An antibody against a helical surface of yeast SYT1

The binder covers a largely helical surface of SYT1, an Arf guanine nucleotide exchange factor from Saccharomyces cerevisiae, where hydrophobic side chains lie among acidic ones on the helices and adjoining loops.

Target sequence: SRRSSSIVNALSSFVNLRSSSLSSSRQQHLQQQQQLQQKLDVSLEDLPPVPAPEFSDSCKDFLIKLAPYGKFIGIILTEKDDEFKKNCLNYLLTNCFEFKNDPLDIALRKLLMFLELPKETQQIDRLIMAFSFAYYKAQKSYSKKKGIECPWSNADQVYFIAFSLLMLHTDYFNPNNKSKMTKHDFVDLVHNDKYSGGNEIPMAVLTYFYENVTAK

Starting antibody Fv, heavy and light variable domains: VH: EVQLVQSGAEVKKPGASVKVSCKASGRTFKGYWIHWVRQAPGQGLEWIGGINPSKGTTKYRQKFQGRVTMTADTSTSTVYMELSSLRSEDTAVYYCARETQPTFAGTSPYGMDVWGQGTLVTVSS VL: DVQVTQSPSSLSASVGDRVTITCRSSQSLLYYYGYTYLSWYLHKPGKAPQLLIPEVSNRFSGVPDRFSGSGSGTDFTLTISSLQPEDFATYYCMQSRQLPYTFGQGTKVEIK

Numbering is sequential along each chain, and antibody residues are marked heavy or light. All structures and effects are computed rather than measured, each effect resting on a model's assessment of the predicted interface. Each variant is made from and compared with the current lead, initially the starting design.

With serine in place of light Arg97, predicted binding is greatly reduced. This CDR-L3 arginine forms a salt bridge with target Asp81, which a short, neutral serine cannot reproduce. The variant cannot be placed reliably on the target, suggesting that the charge pair helps anchor the light chain.

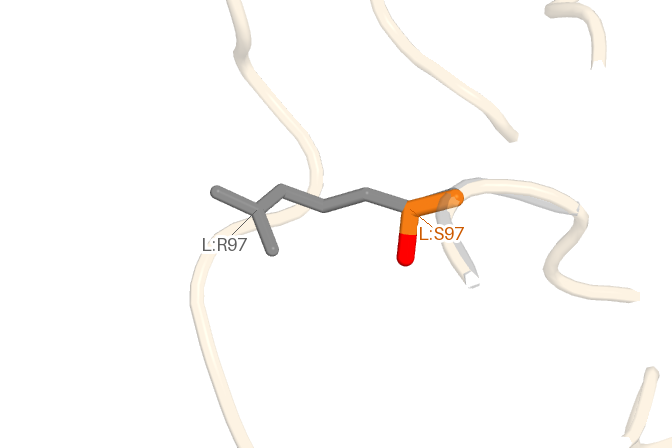
Serine in place of light Arg97, old binder overlaid on the new pose, with the old side chain gray and the new orange; target residues, blue in close-ups, are too distant to draw. Only one of the repeated predictions is pictured each time, with dashes for its possible hydrogen bonds; a bond that most other predictions lack is treated as absent in the text.

The prediction for histidine in place of heavy Gln101 is essentially no change. This CDR-H3 position trades a hydrogen bond to target Ser196 for one to Asp156, and the ring rests against target Asp156 and Phe160. Elsewhere, heavy Arg27 gains a salt bridge to target Asp185 while CDR-L1 loses contacts. These shifts may cancel, and glutamine stays.

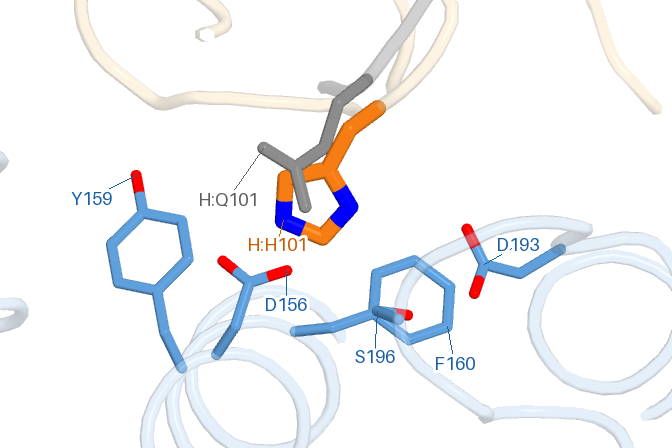
Histidine in place of heavy Gln101, with target Asp156, Phe160 and Ser196.

Phenylalanine in place of heavy Tyr32 yields a binder expected to grip far less firmly. The swap keeps the CDR-H1 ring but removes the hydroxyl that hydrogen bonds to target Asp193. No dependable binding arrangement emerges, so that polar link appears important, and tyrosine is kept.

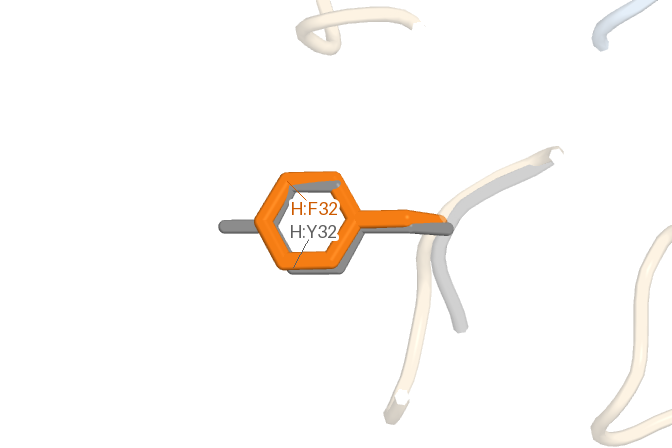
Phenylalanine in place of heavy Tyr32, old binder overlaid on the new pose, with no target residue in drawing range.

With isoleucine in place of heavy Tyr110, modelled binding falls sharply. The CDR-H3 tyrosine hydrogen bonds to target Asp156 and lies against target Tyr195. Isoleucine has neither hydroxyl nor flat ring, and either loss could explain why the antibody's position becomes uncertain. The current lead stands.

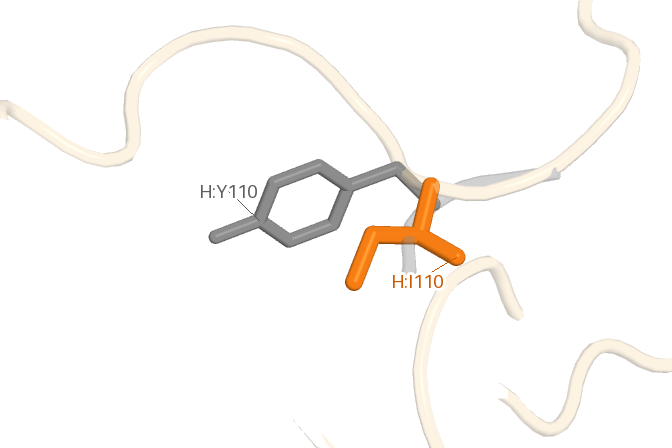
Isoleucine in place of heavy Tyr110, old binder overlaid on the new pose, with no target residue in drawing range.

The computed result for arginine in place of heavy Gln101 is a gain. Arginine preserves the hydrogen bond to target Ser196, adds a salt bridge with Asp156 and leans on Tyr159. Its length and positive charge probably let it serve both polar partners, where glutamine and histidine each engage only one. This variant becomes the current lead.

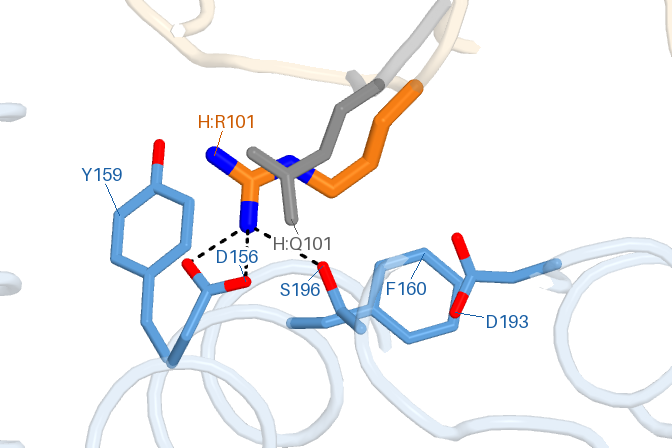
Arginine in place of heavy Gln101, with target Asp156, Tyr159 and Ser196.

Serine in place of heavy Ala105 gives a binder whose predicted hold is probably weaker. In CDR-H3, alanine sits against target Gln122 and Asp125. Serine keeps these contacts, reaches target Thr121 and hydrogen bonds to Asp125, while heavy Lys59 loses its salt bridge with target Glu120. These mixed changes offer no clear explanation, and the swap is dropped.

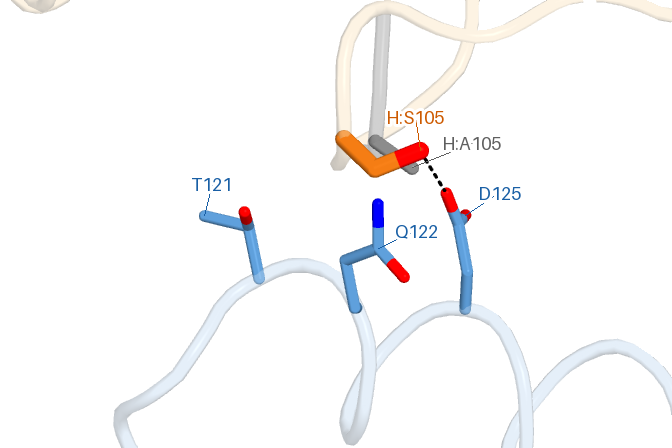
Serine in place of heavy Ala105, with target Thr121, Gln122 and Asp125.

With leucine in place of heavy Phe104 and serine in place of heavy Ala105, predicted binding drops steeply. The phenylalanine nestles among target Ile124, Asp125, Ile128, Tyr159, Phe163 and Leu166, a mostly hydrophobic pocket that leucine may fill poorly. The variant has no trustworthy placement and is set aside. Serine alone seems less harmful, which points toward leucine, although that swap is not tested separately.

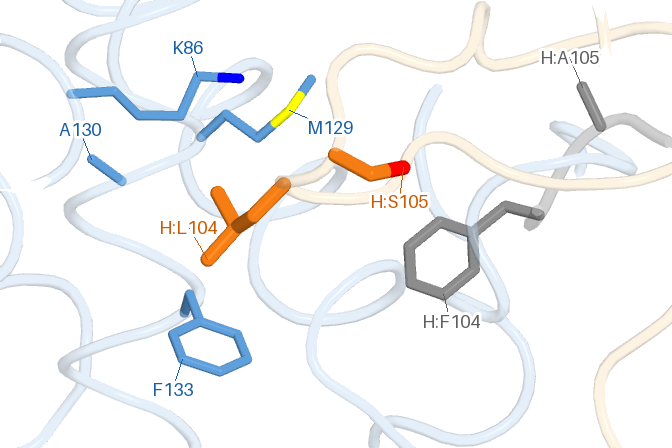
Leucine and serine in place of heavy Phe104 and Ala105, old binder overlaid on the new pose, with target Lys86, Met129, Ala130 and Phe133.

For asparagine in place of heavy Lys59, the prediction is about the same binding. The CDR-H2 salt bridge to target Glu120 disappears, and asparagine finds no lasting partner. Either the bridge contributes little or new contacts compensate, such as heavy Thr28 against target Leu189. Lysine is retained.

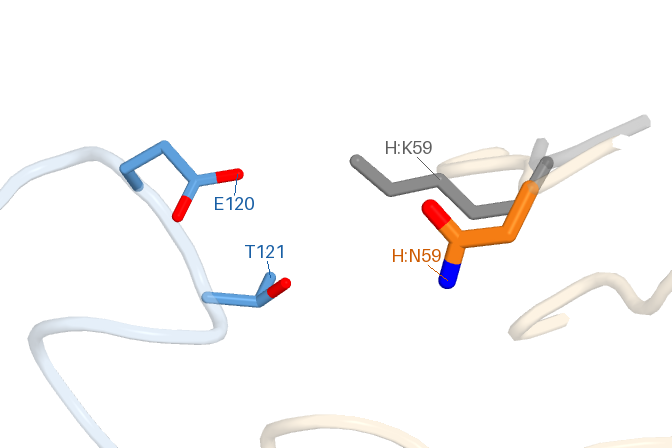
Asparagine in place of heavy Lys59, with target Glu120 and Thr121.

Glycine in place of heavy Ala105, together with tyrosine in place of light Pro54, yields a binder predicted to grip more firmly. Glycine only grazes the target around Gln122 and Asp125, where alanine presses closer. The framework tyrosine settles against target Tyr195, which proline scarcely reaches, and heavy Lys55 and Thr57 now meet target Thr121. Relief of crowding, added aromatic contact or both could be responsible. Both swaps enter the current lead.

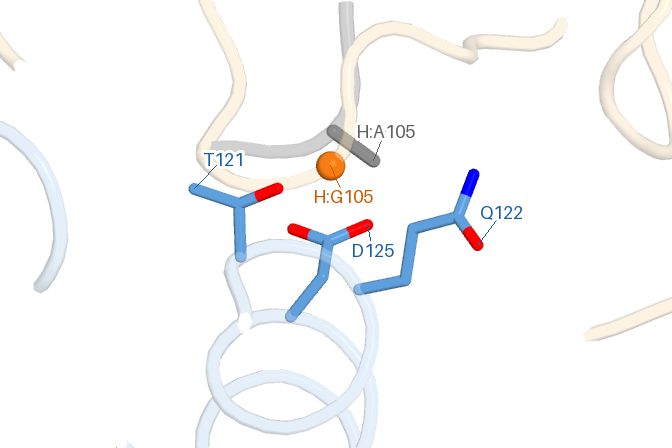
Glycine in place of heavy Ala105, with target Thr121, Gln122 and Asp125.

With glutamate in place of heavy Thr57, computed binding is practically unaltered. Like threonine, the CDR-H2 glutamate touches target Thr121, and it adds hydrogen bonds to that residue's side chain and backbone. It also brings negative charge beside target Glu120, which may offset the benefit. Threonine stays.

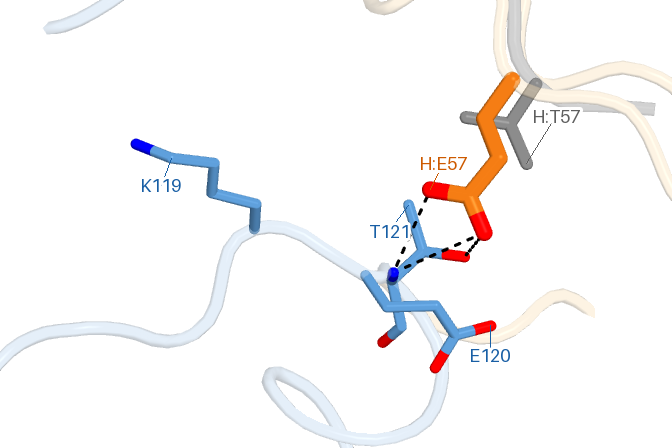
Glutamate in place of heavy Thr57, with target Lys119, Glu120 and Thr121.

The predicted effect of glutamate in place of heavy Gly105 is a large loss. Glycine skims target Thr121, Gln122 and Asp125, whereas the variant finds no reliable position. A long acidic side chain would plausibly crowd this helix and repel target Asp125, and the current lead keeps glycine.

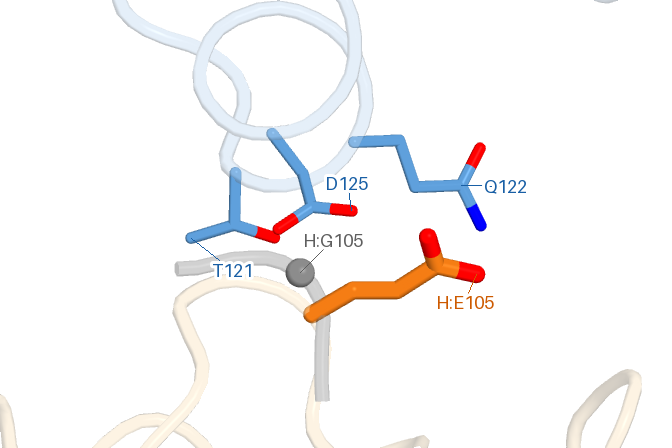
Glutamate in place of heavy Gly105, with target Thr121, Gln122 and Asp125.

Glycine in place of heavy Lys55 gives a binder expected to hold about as firmly as the current lead. This CDR-H2 position gives up contact with target Thr121 and merely brushes Arg2, while gains elsewhere include a salt bridge from heavy Arg27 to target Asp188. The lysine seems to contribute little, though the swap is not adopted.

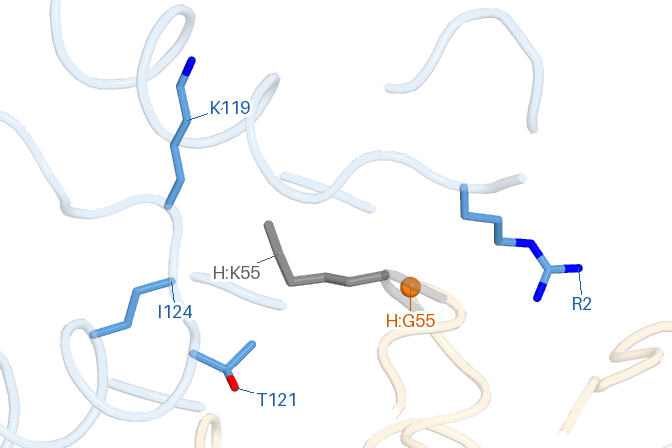
Glycine in place of heavy Lys55, with target Arg2, Lys119, Thr121 and Ile124.

With tryptophan in place of heavy Lys55, predicted binding is enhanced. Where lysine rests on target Thr121, tryptophan spreads across target Ile7, Phe163 and Met167 and hydrogen bonds to Thr170. Its broad ring system and single donor appear well matched to a hydrophobic patch with a polar edge. Heavy Arg27 also pairs with target Asp188, but does so in the neutral glycine variant too, so the ring is the likelier cause. This variant becomes the current lead.

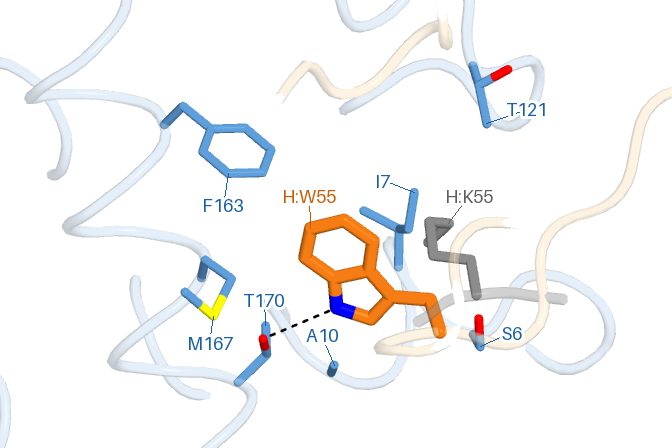
Tryptophan in place of heavy Lys55, with target Ile7, Phe163, Met167 and Thr170.

For leucine in place of heavy Trp55 together with histidine in place of heavy Thr103, the computed result is a large loss. Leucine retains target Ile7 and Met167 but gives up Phe163 and Thr170. In CDR-H3, histidine lies against target Tyr159, which threonine hardly meets. Heavy Arg27, Lys30 and Arg101 also lose contacts, despite some gains elsewhere. Poorer coverage of the hydrophobic patch may contribute, but the swaps cannot be judged separately, and neither is kept.

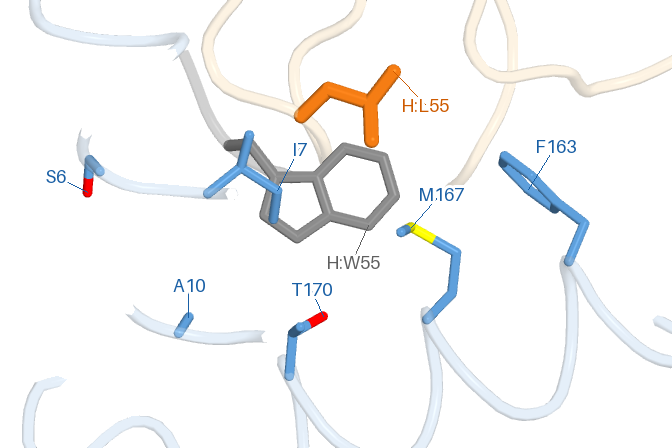
Leucine in place of heavy Trp55, with target Ile7, Phe163, Met167 and Thr170.

The best design overall carries heavy Trp55, Arg101 and Gly105 with light Tyr54. It is predicted to bind far better than the start, and its interface is modelled with confidence.

Final sequence: VH: EVQLVQSGAEVKKPGASVKVSCKASGRTFKGYWIHWVRQAPGQGLEWIGGINPSWGTTKYRQKFQGRVTMTADTSTSTVYMELSSLRSEDTAVYYCARETRPTFGGTSPYGMDVWGQGTLVTVSS VL: DVQVTQSPSSLSASVGDRVTITCRSSQSLLYYYGYTYLSWYLHKPGKAPQLLIYEVSNRFSGVPDRFSGSGSGTDFTLTISSLQPEDFATYYCMQSRQLPYTFGQGTKVEIK

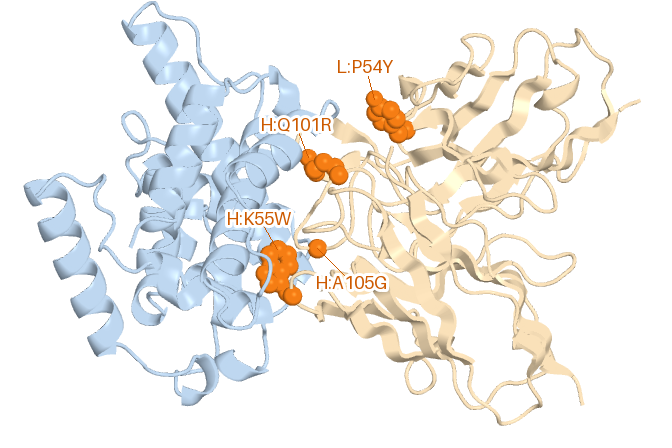
The whole final complex, target pale blue and binder pale orange, with side chains that differ from the start as orange spheres.

The predictions favor large aromatic side chains over the target's hydrophobic center: heavy Phe104 in its pocket and heavy Trp55 on the neighboring patch, both sharing target Phe163 with heavy Pro102. Tyrosines cover further surface, with heavy Tyr110 and light Tyr54 against target Tyr195, and light Tyr32 and Tyr33 against target Met129. The benefit of light Tyr54 is seen only jointly with heavy Gly105.

Around this center, the predictions favor positive charges and hydroxyls facing the target's aspartates: light Arg97 for Asp81, heavy Arg101 and Tyr110 for Asp156, and heavy Tyr32 for Asp193. Heavy position 105 appears to suit a minimal residue, while heavy positions 57 and 59 tolerate the swaps tried. The changes to avoid, by these predictions, are removing the charge of light Arg97 or the hydroxyl of heavy Tyr32, putting acidic bulk beside target Asp125, and trading interface rings for aliphatic side chains, a penalty isolated only at heavy Tyr110.